# An antibody Fv against cyanobacterial ferredoxin

Target, ferredoxin from Cyanobacteriota: MSGISHHLLLCATASKAKCCDPTVGAASWDRLKQLVKQLGLEDPGRAAGIVLRSKADCLRICERGPVLLIWPDGCWYGEVTPERLEPILRQHVIAGEPIEEWLIQRTPMRCNQATAN

Starting Fv, with each chain numbered sequentially: VH: EVQLQESGPSLVKPSQTLSLTCSVTGDSSSSKEWSWIRKFPGNKLEYMGYIKNSTNIYYHPSLKSRISITRDTSKNQHYLQLSSVTTEDTATYYCANDIQAYWGEGTLVTVSA VL: DIVLTQSPATLSVTPGDSVSLSCRASQSANEEVHWYQQKSHESPRLLIKYASILASGIPSRFSGSGSGTDFTLSINSVETEDFGMYFCQQVYKLPLTFGGGTKLEIK

Backbone model:
């Protein structure tokens, strides 16, 4: 199989309401589930790899929620309401072009290769 | 931003192994996938396979028993070997990066006795 | 395998005409289809990625649309340098596959 292309982590179960209204987080999670299905991103035969999704209680970014982390890119999006999810998935996840305007932080992977290839 | 160039013999005899090198220059630091495509007489294109790293390699099922794609990161080259060739393997061979964002110039390989 | 069928096989036009080239997939490729131009004695050149995104350096007279099984490349006001072969490729499922091509030629 082609493996995993991206892992999407959404702060959507924040019962403490630190980063956003819990009802907004829940709506965004529901929209994300719809979109990954509609776009075929979870299909095990997808050439670019499958897209995984997880909802998290807290991602330790306690403002500008809902917060979405796209791994391994290390791109953190803020204010990820249901309306922002489709552009993020189409432009960033599928086409590889982050939406810079909506990023709040970058934490790219720093895994150094010790061997050639 | 990336330039690719194929090199290797233009004539190969049936039953031999076709071996090609793709040399990559320019800024390839963002490229993750290295591939080979061939174009048959009559304009039919076939995606042959890719290498991302030593544990992530894909081969077209019809070629799987005969094809090898490898890469030398230190030389910034990737390689195609196609064994047991026949005249039906006569084609222009291209190397490419990622999902074909940049292509090499292509090299015609003729298989004949 | 996802089979791509391009139509027409040949399209004869006069510079200044606007044209549309069709690519149909045997099963859904969602929006993961690319378009390439190949002129005589040249390698393929990426025009459109992911059905509708214009590749870097490509003139805005080129555009793409479609999703699922029906994809279109449009050229608004064909210029003399646009004549040549056009191929679609689906990149949604392995094996990646190409269409048979459309030849755009001067009338």
């Amino acid at each position: 199989m082609s493996g995993i292309s991206h892992h999407l982590l959404l702060c959507a179960t924040a019962s403490k309401a630190k980063c956003c209204d819990p009802t907004v987080g829940a709506a965004s999670w529901d929209r994300l589930k719809q979109l990954v299905k509609q776009l075929g991103l979870e299909d095990p035969g997808r050439a670019a790899g499958i897209v995984l999704r997880s909802k998290a209680d807290c991602l330790r970014i306690c403002e500008r929620g809902p917060v979405l982390l796209i791994w391994p890119d290390g791109c953190w999006y803020g204010e990820v309401t249901p309306e922002r999810l489709e552009p993020i998935l189409r432009q960033h996840v599928i086409a590889g072009e982050p939406i810079e305007e909506w990023l709040i932080q970058r934490t790219p992977m720093r895994c150094n290769q010790a061997t050639a290839n | 931003e990336v330039q690719l160039q194929e090199s290797g013999p233009s004539l190969v005899k049936p039953s031999q192994t076709l071996s090609l090198t793709c040399s990559v220059t320019g800024d390839s630091s963002s490229s993750k996938e290295w591939s080979w495509i061939r174009k048959f007489p009559g304009n039919k294109l076939e995606y042959m396979g890719y290498i991302k790293n030593s544990t992530n390699i894909y081969y077209h099922p019809s070629l799987k028993s005969r094809i090898s794609i490898t890469r030398d990161t230190s030389k910034n080259q990737h390689y195609l070997q196609l064994s047991s060739v026949t005249t039906e393997d006569t084609a222009t061979y291209y190397c490419a990066n990622d999902i074909q964002a940049y292509w090499g110039e292509g090299t015609l390989v003729t298989v004949s006795a | 395998d996802i089979v791509l069928t391009q139509s027409p096989a040949t399209l004869s036009v006069t510079p200044g005409d606007s044209v549309s080239l069709s690519c149909r997939a045997s099963q859904s490729a969602n929006e993961e289809v690319h378009w390439y131009q190949q002129k005589s004695h040249e390698s393929p050149r990426l025009l459109i990625k992911y059905a509708s995104i214009l590749a870097s350096g490509i003139p805005s007279r080129f555009s793409g649309s479609g999703s699922g099984t029906d994809f279109t490349l449009s050229i608004n006001s064909v210029e003399t340098e646009d004549f040549g072969m056009y191929f679609c490729q689906q990149v949604y499922k392995l094996p990646l596959t190409f269409g048979g091509g459309t030849k755009l030629e001067i009338k």

All structures and effects here were computed, with each outcome decided by a predicted interface score rather than an experiment.

## Round 1

Light Tyr92 was changed to Phe and light Lys93 to Tyr. Tyr92 had hydrogen-bonded to the target's Gly40 and Ala47 backbones and rested against Gly40 and Arg46; Lys93 had formed a salt bridge with target Asp43.

The pair was predicted to diminish binding, so the starting design remained the reference. Tyr93 hydrogen-bonded to Asp43 and lay along the surrounding loop, while Phe92 lost Gly40. Leaving that glycine uncovered may have been the cost, though neither mutation was isolated.

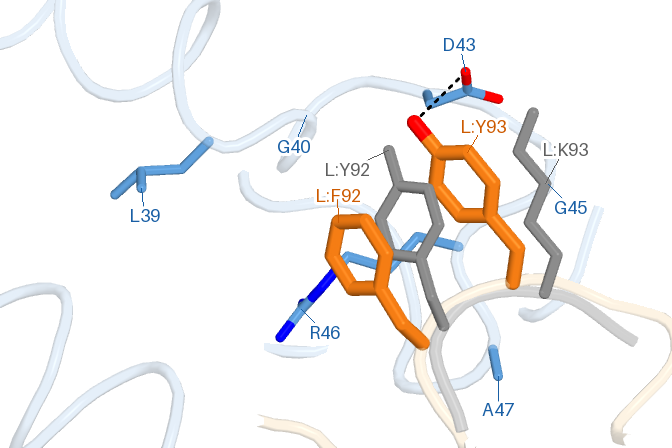
Light Tyr92 to Phe and Lys93 to Tyr near target Gly40, Asp43 and Arg46, with old side chains gray, new ones orange and target residues blue. These views use one predicted model apiece and draw its polar contacts as dashes; the discussion ignores those that don't recur across predictions.

## Round 2

This round combined heavy Asn53 to Ser, light Tyr50 to Arg and light Leu94 to Asn. The old residues had, respectively, grazed target Asn117, covered target Ile94 and Ala95, and leaned on target Ala47.

The variant was inferior by the score and was dropped. Arg50 hydrogen-bonded to the Ile94 backbone but brought positive charge near target Arg46, and Asn94 hardly reached Ala47. Repulsion and weaker nonpolar contact were both plausible causes.

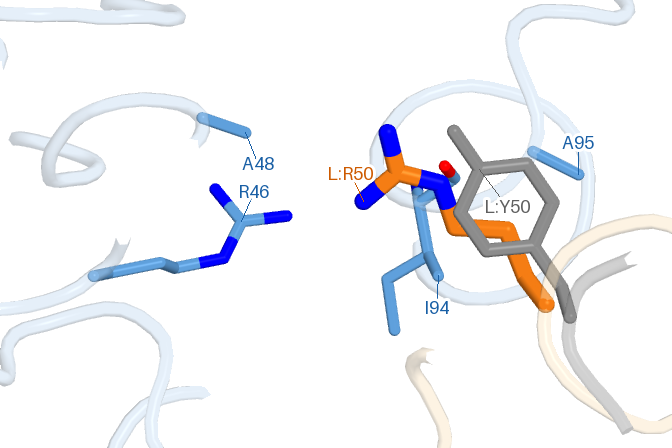
Light Tyr50 to Arg beside target Arg46, Ile94 and Ala95.

## Round 3

Light Glu32, which had paired with target Arg46 and touched target Ile94, became Ser. Light Tyr92, Arg46's other partner, became Asn.

Predicted binding diminished sharply, and the reference stood. The complex could not be modelled reliably, perhaps because Arg46 had lost both a countercharge and an aromatic neighbor.

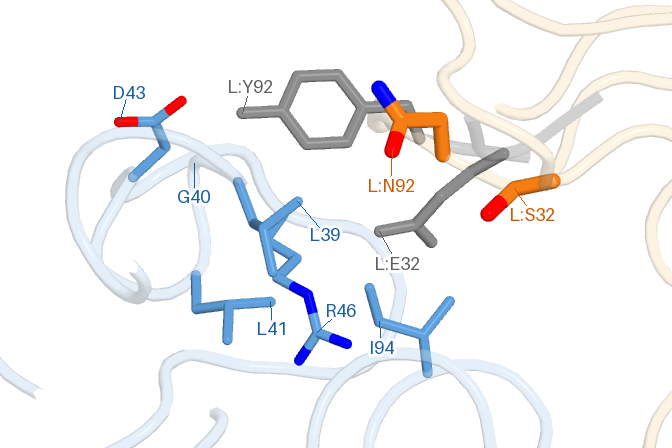
Light Glu32 to Ser and Tyr92 to Asn near target Gly40, Arg46 and Ile94.

## Round 4

Three light mutations came together: Glu31 to Asp, Tyr50 to Asn and Leu96 to Pro. Glu31 had formed a salt bridge with target Arg90, Tyr50 had covered target Ile94 and Ala95, and Leu96 had brushed target Ala47.

The set was far inferior by the score and was discarded. Asp31 and Asn50 kept the same partners and Pro96 lost only a marginal one, so the contacts explained little. Asn may have buried less surface, or proline may have distorted CDR-L3.

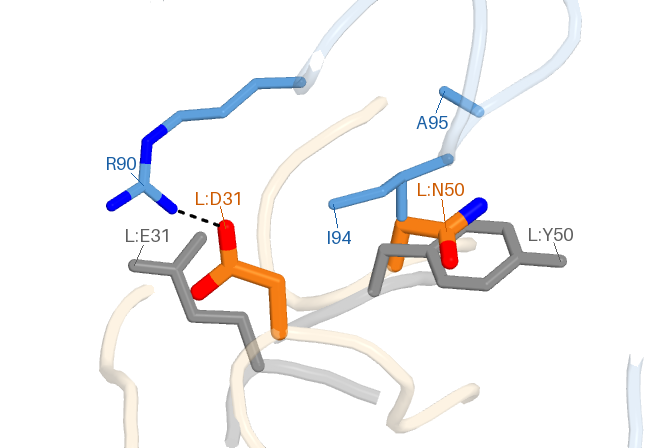
Light Glu31 to Asp and Tyr50 to Asn facing target Arg90, Ile94 and Ala95.

## Round 5

Heavy Lys52, faintly in contact with target Asn117, was changed to Leu, as was light Tyr50 on target Ile94 and Ala95.

The pair was predicted to diminish binding greatly and was not kept. No dependable binding geometry emerged. If position 50 was responsible, hydrophobicity alone could not replace its flat ring.

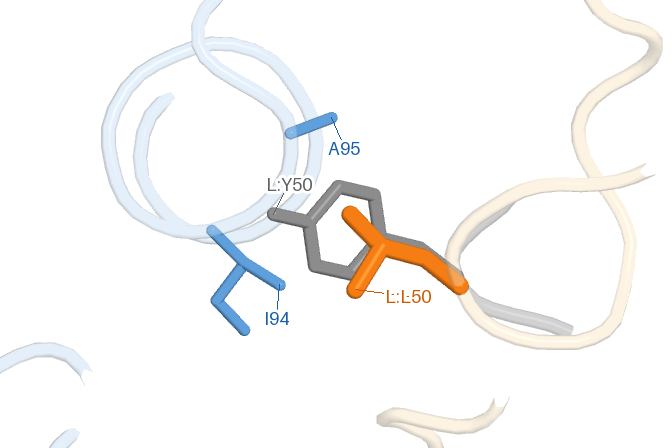
Light Tyr50 to Leu beside target Ile94 and Ala95.

## Round 6

The mutations were heavy Ser54 to Asn and light Leu96 to Met, at positions that had only skimmed target Asn117 and Ala47, respectively.

The score was essentially level, and the reference stayed. Asn54 hydrogen-bonded to the Asn117 backbone and Met96 settled against Ala47. A bond to the target's last residue, probably mobile, may have been worth little.

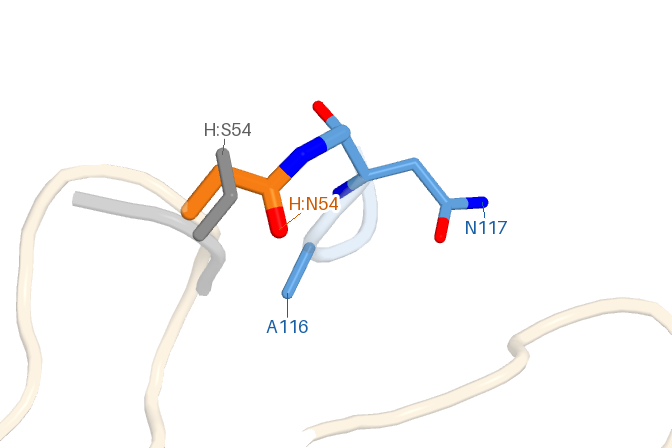
Heavy Ser54 to Asn near target Ala116 and Asn117.

## Round 7

Heavy Ser54, at the fringe by target Asn117, became Pro, and light Tyr50, over target Ile94 and Ala95, became Gln.

This variant proved far inferior by the score and was set aside. Gln50 gained a hydrogen bond to the Ile94 backbone, but light Glu32 lost Ile94 and light Tyr92 shifted from target Gly40 to Asp43. Tyr50 may have steadied its neighbors, although proline could also have contributed.

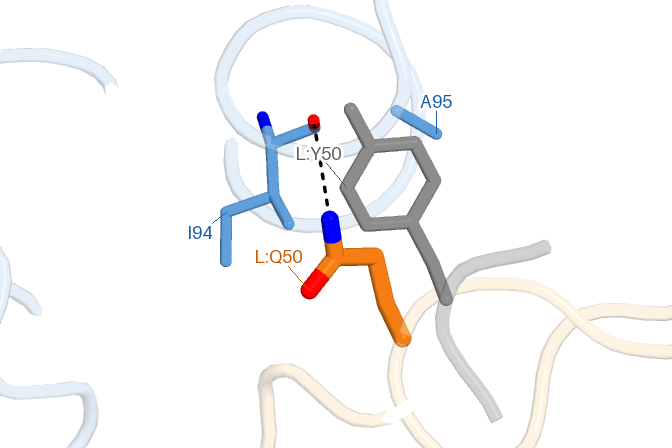
Light Tyr50 to Gln at target Ile94 and Ala95.

## Round 8

Light Glu32 was changed to Ala and light Leu96 to Arg. The former had engaged target Arg46 and Ile94; the latter had scarcely met target Ala47.

A large drop in binding was predicted, leaving the reference in place. The model found no convincing arrangement. Removing an acid and adding a base probably suited the Arg46 region poorly.

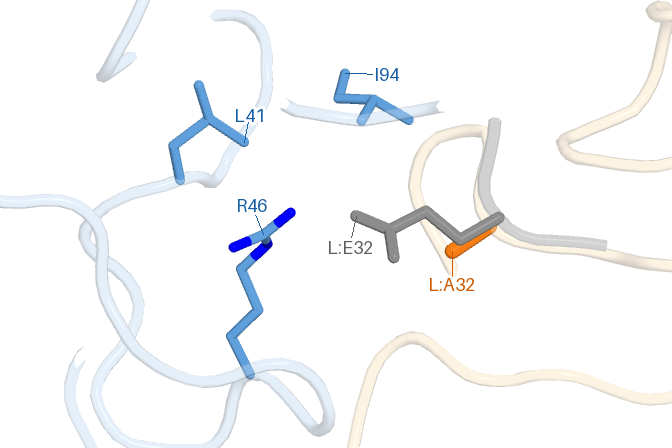
Light Glu32 to Ala near target Leu41, Arg46 and Ile94.

## Round 9

Light Glu32 became Asp and light Lys93 became Leu, altering the salt-bridge partners of target Arg46 and Asp43, respectively.

By the score the pair was much inferior, and it was rejected. The binder's placement was uncertain. Asp kept the charge but may have been too short, while Leu offered Asp43 no polar partner.

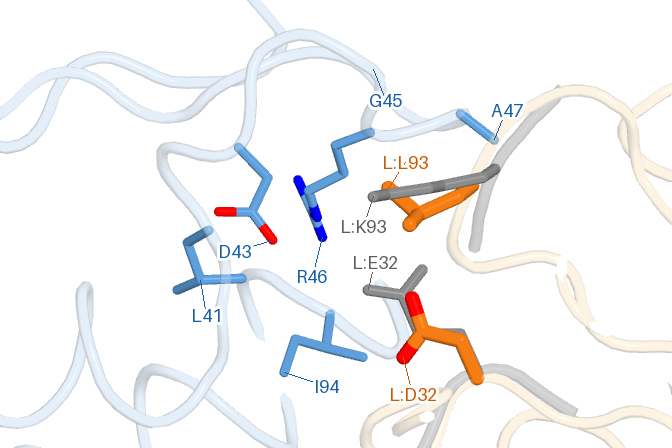
Light Glu32 to Asp and Lys93 to Leu near target Asp43, Arg46 and Ile94.

## Round 10

Heavy Ser54 to Glu accompanied light Asn30 to Tyr and light Tyr92 to His. Ser54 had grazed target Asn117, Asn30 had hydrogen-bonded to the target's Leu39 backbone, and Tyr92 had contacted target Gly40, Arg46 and Ala47.

The trio was predicted to boost binding and became the reference. Tyr30 lay across Leu39 and Gly40. His92 left Gly40, hydrogen-bonded to target Asp43 and retained Arg46 and Ala47, while light Glu32 slipped off target Ile94. Glu54 found no lasting partner, so the gain probably came from the light-chain rings.

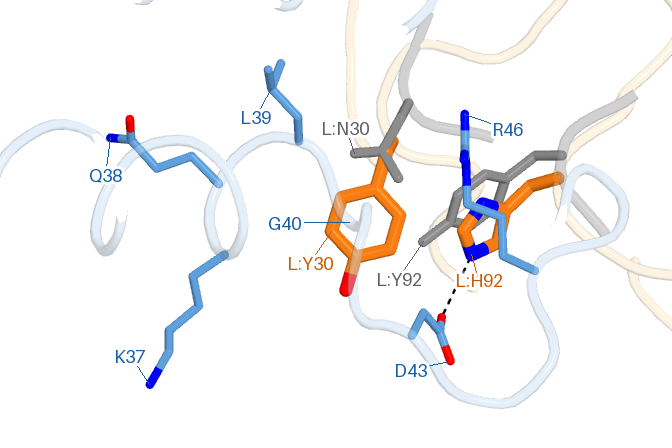
Light Asn30 to Tyr and Tyr92 to His near target Leu39, Gly40, Asp43 and Arg46.

## Round 11

Light Ile53, just touching target Ala95, became Phe. Light Lys93, paired with target Asp43 and lying against Gly45, became Tyr.

The result was superior by the score and took over as the reference. Phe53 spread over target Arg90, Gln91 and Ala95, and Tyr93 hydrogen-bonded to Asp43 while covering Gly45. Light His92 picked up target Gly40. Broader packing was the likely benefit, though round 1 suggested that Tyr93 depended on its companions.

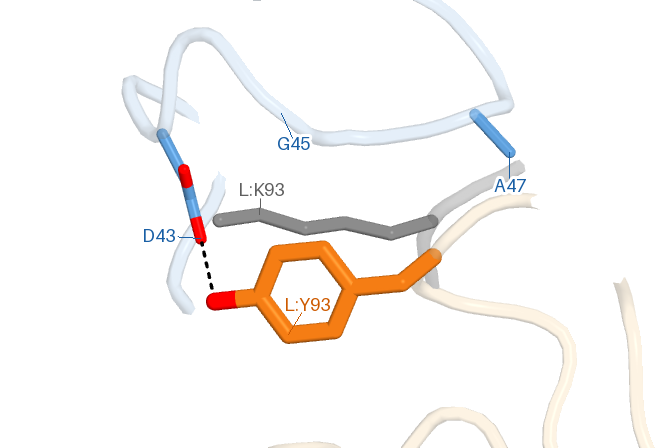
Light Lys93 to Tyr beside target Asp43, Gly45 and Ala47.

## Round 12

Light Glu31 was changed to Val and light His92 to Phe. Glu31 had formed the salt bridge with target Arg90; His92 had hydrogen-bonded to target Asp43 and contacted Gly40, Arg46 and Ala47.

Together they boosted predicted binding, giving a new reference. Val31 nestled against target Leu39 and Arg90, while Phe92 touched Gly40, Asp43 and Arg46 and kept the backbone bond to Ala47. Light Ser52 now hydrogen-bonded to Arg90, and light Glu32 regained target Ile94. Closer nonpolar fit apparently outweighed the lost polar bonds. Unlike in round 1, Phe92 reached Gly40, perhaps helped by its changed neighbors.

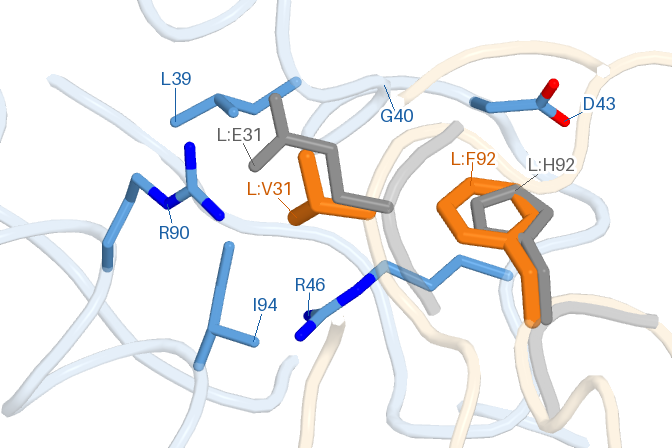
Light Glu31 to Val and His92 to Phe near target Leu39, Gly40, Arg46 and Arg90.

## Round 13

This round joined heavy Tyr50 to Leu, light Lys49 to Asp and light Ser52 to Glu. Heavy Tyr50 had no stable target contact, Lys49 had paired with target Glu97, and Ser52 had hydrogen-bonded to target Arg90.

Predicted binding was about unchanged, so the reference held. Leu50 stayed clear of the target, Asp49 lost Glu97, and Glu52 formed a salt bridge with Arg90. The exchanged bridges may have cancelled, or both may have mattered little.

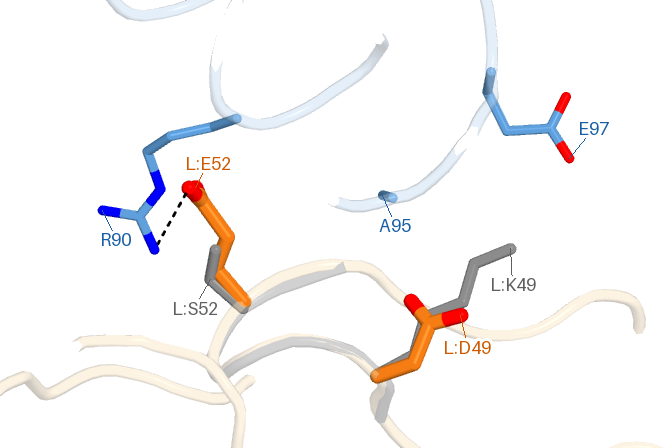
Light Lys49 to Asp and Ser52 to Glu near target Arg90 and Glu97.

## Round 14

Three light aromatics were replaced: Tyr30 to Leu, Phe53 to Ile and Phe92 to Ile. They had covered, in order, target Gln38 through Gly40; Arg90, Gln91 and Ala95; and Gly40, Asp43 and Arg46.

The change was predicted to diminish binding severely and was abandoned. Leu30 held only Leu39, Ile53 retained only glancing contacts, and Ile92 kept just its backbone bond to target Ala47. Light Val31 and Glu32 also lost packing. Branched side chains seemed unable to span these surfaces.

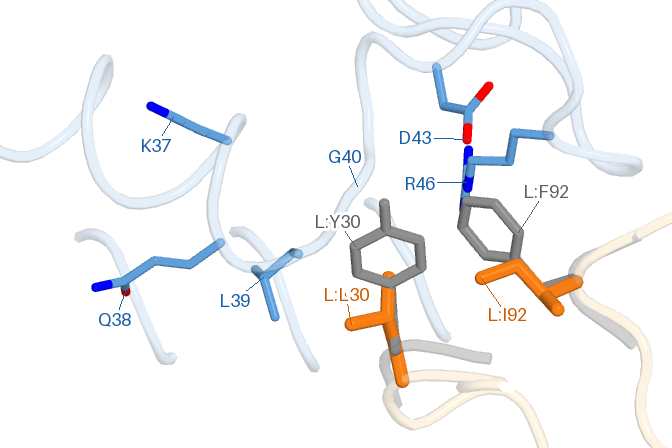
Light Tyr30 to Leu and Phe92 to Ile near target Leu39, Gly40, Asp43 and Arg46.

## Round 15

Light Ser52, hydrogen-bonded to target Arg90, became Ala. Light Phe53, on target Arg90, Gln91 and Ala95, became Tyr.

The variant roughly tied the reference and did not replace it. Ala52 barely reached Arg90, and Tyr53 kept Arg90 and Gln91 but not Ala95. The serine's bond thus looked dispensable, and either ring appeared acceptable.

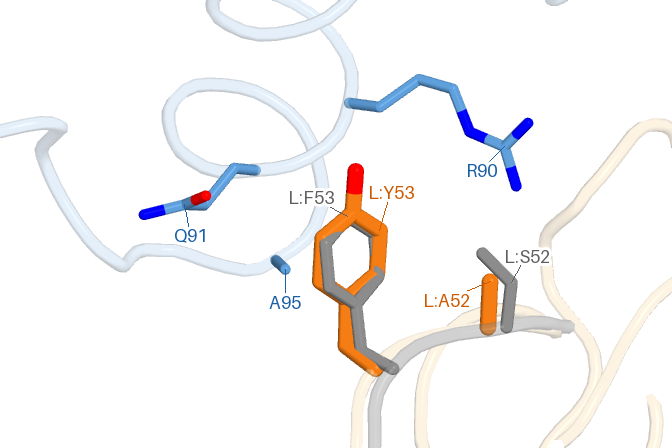
Light Ser52 to Ala and Phe53 to Tyr facing target Arg90, Gln91 and Ala95.

## Round 16

Light Tyr30 became Arg, light Phe92 became Val and light Tyr93 became Arg. These rings had lined the target's stretch from Gln38 to Arg46, with Tyr93 hydrogen-bonded to Asp43.

The combination was far inferior by the score and was not adopted. Both arginines formed salt bridges with Asp43, but Val92 kept only its backbone bond to target Ala47, and light Glu32 lost target Ile94. Charge pairing apparently could not make up for lost aromatic packing.

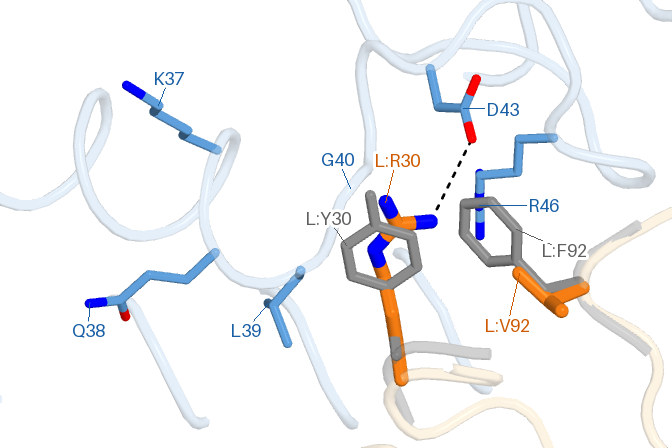
Light Tyr30 to Arg and Phe92 to Val near target Gly40, Asp43 and Arg46.

## What the predictions favor

The best design came from round 12: VH: EVQLQESGPSLVKPSQTLSLTCSVTGDSSSSKEWSWIRKFPGNKLEYMGYIKNETNIYYHPSLKSRISITRDTSKNQHYLQLSSVTTEDTATYYCANDIQAYWGEGTLVTVSA VL: DIVLTQSPATLSVTPGDSVSLSCRASQSAYVEVHWYQQKSHESPRLLIKYASFLASGIPSRFSGSGSGTDFTLSINSVETEDFGMYFCQQVFYLPLTFGGGTKLEIK

It carried heavy Glu54 and light Tyr30, Val31, Phe53, Phe92 and Tyr93. Its interface was confidently modelled, and it was far superior to the start by the score.

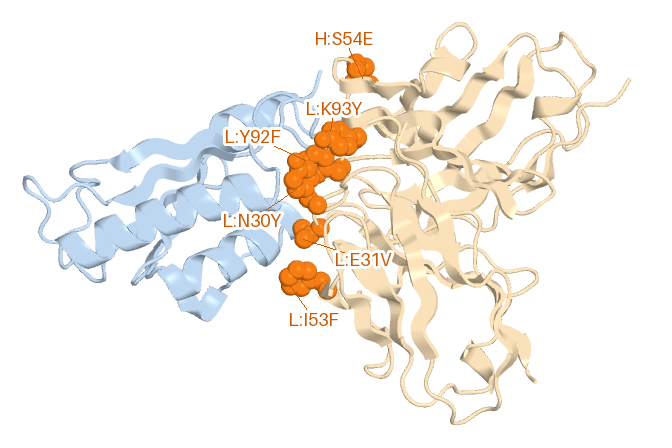
The final complex, with the target pale blue, the binder pale orange and side chains that differ from the start as orange spheres.

The light chain carried the interface, although no mutation was tested alone. Along target Gln38 to Ala47, the predictions favored rings at light 30, 92 and 93, with Tyr93 supplying a hydrogen bond to Asp43 and light Leu94 resting on Ala47. Target Arg46 appeared to need the charge and reach of light Glu32. The target helix bearing Arg90 to Ala95 suited light Tyr50, Phe or Tyr at light 53, and a small nonpolar residue at light 31. Light 49 and 52 seemed more tolerant.

The changes to avoid were replacing light Glu32 or Tyr50, placing positive charge near target Arg46, and trading the rings for smaller or charged side chains, even when a new salt bridge formed.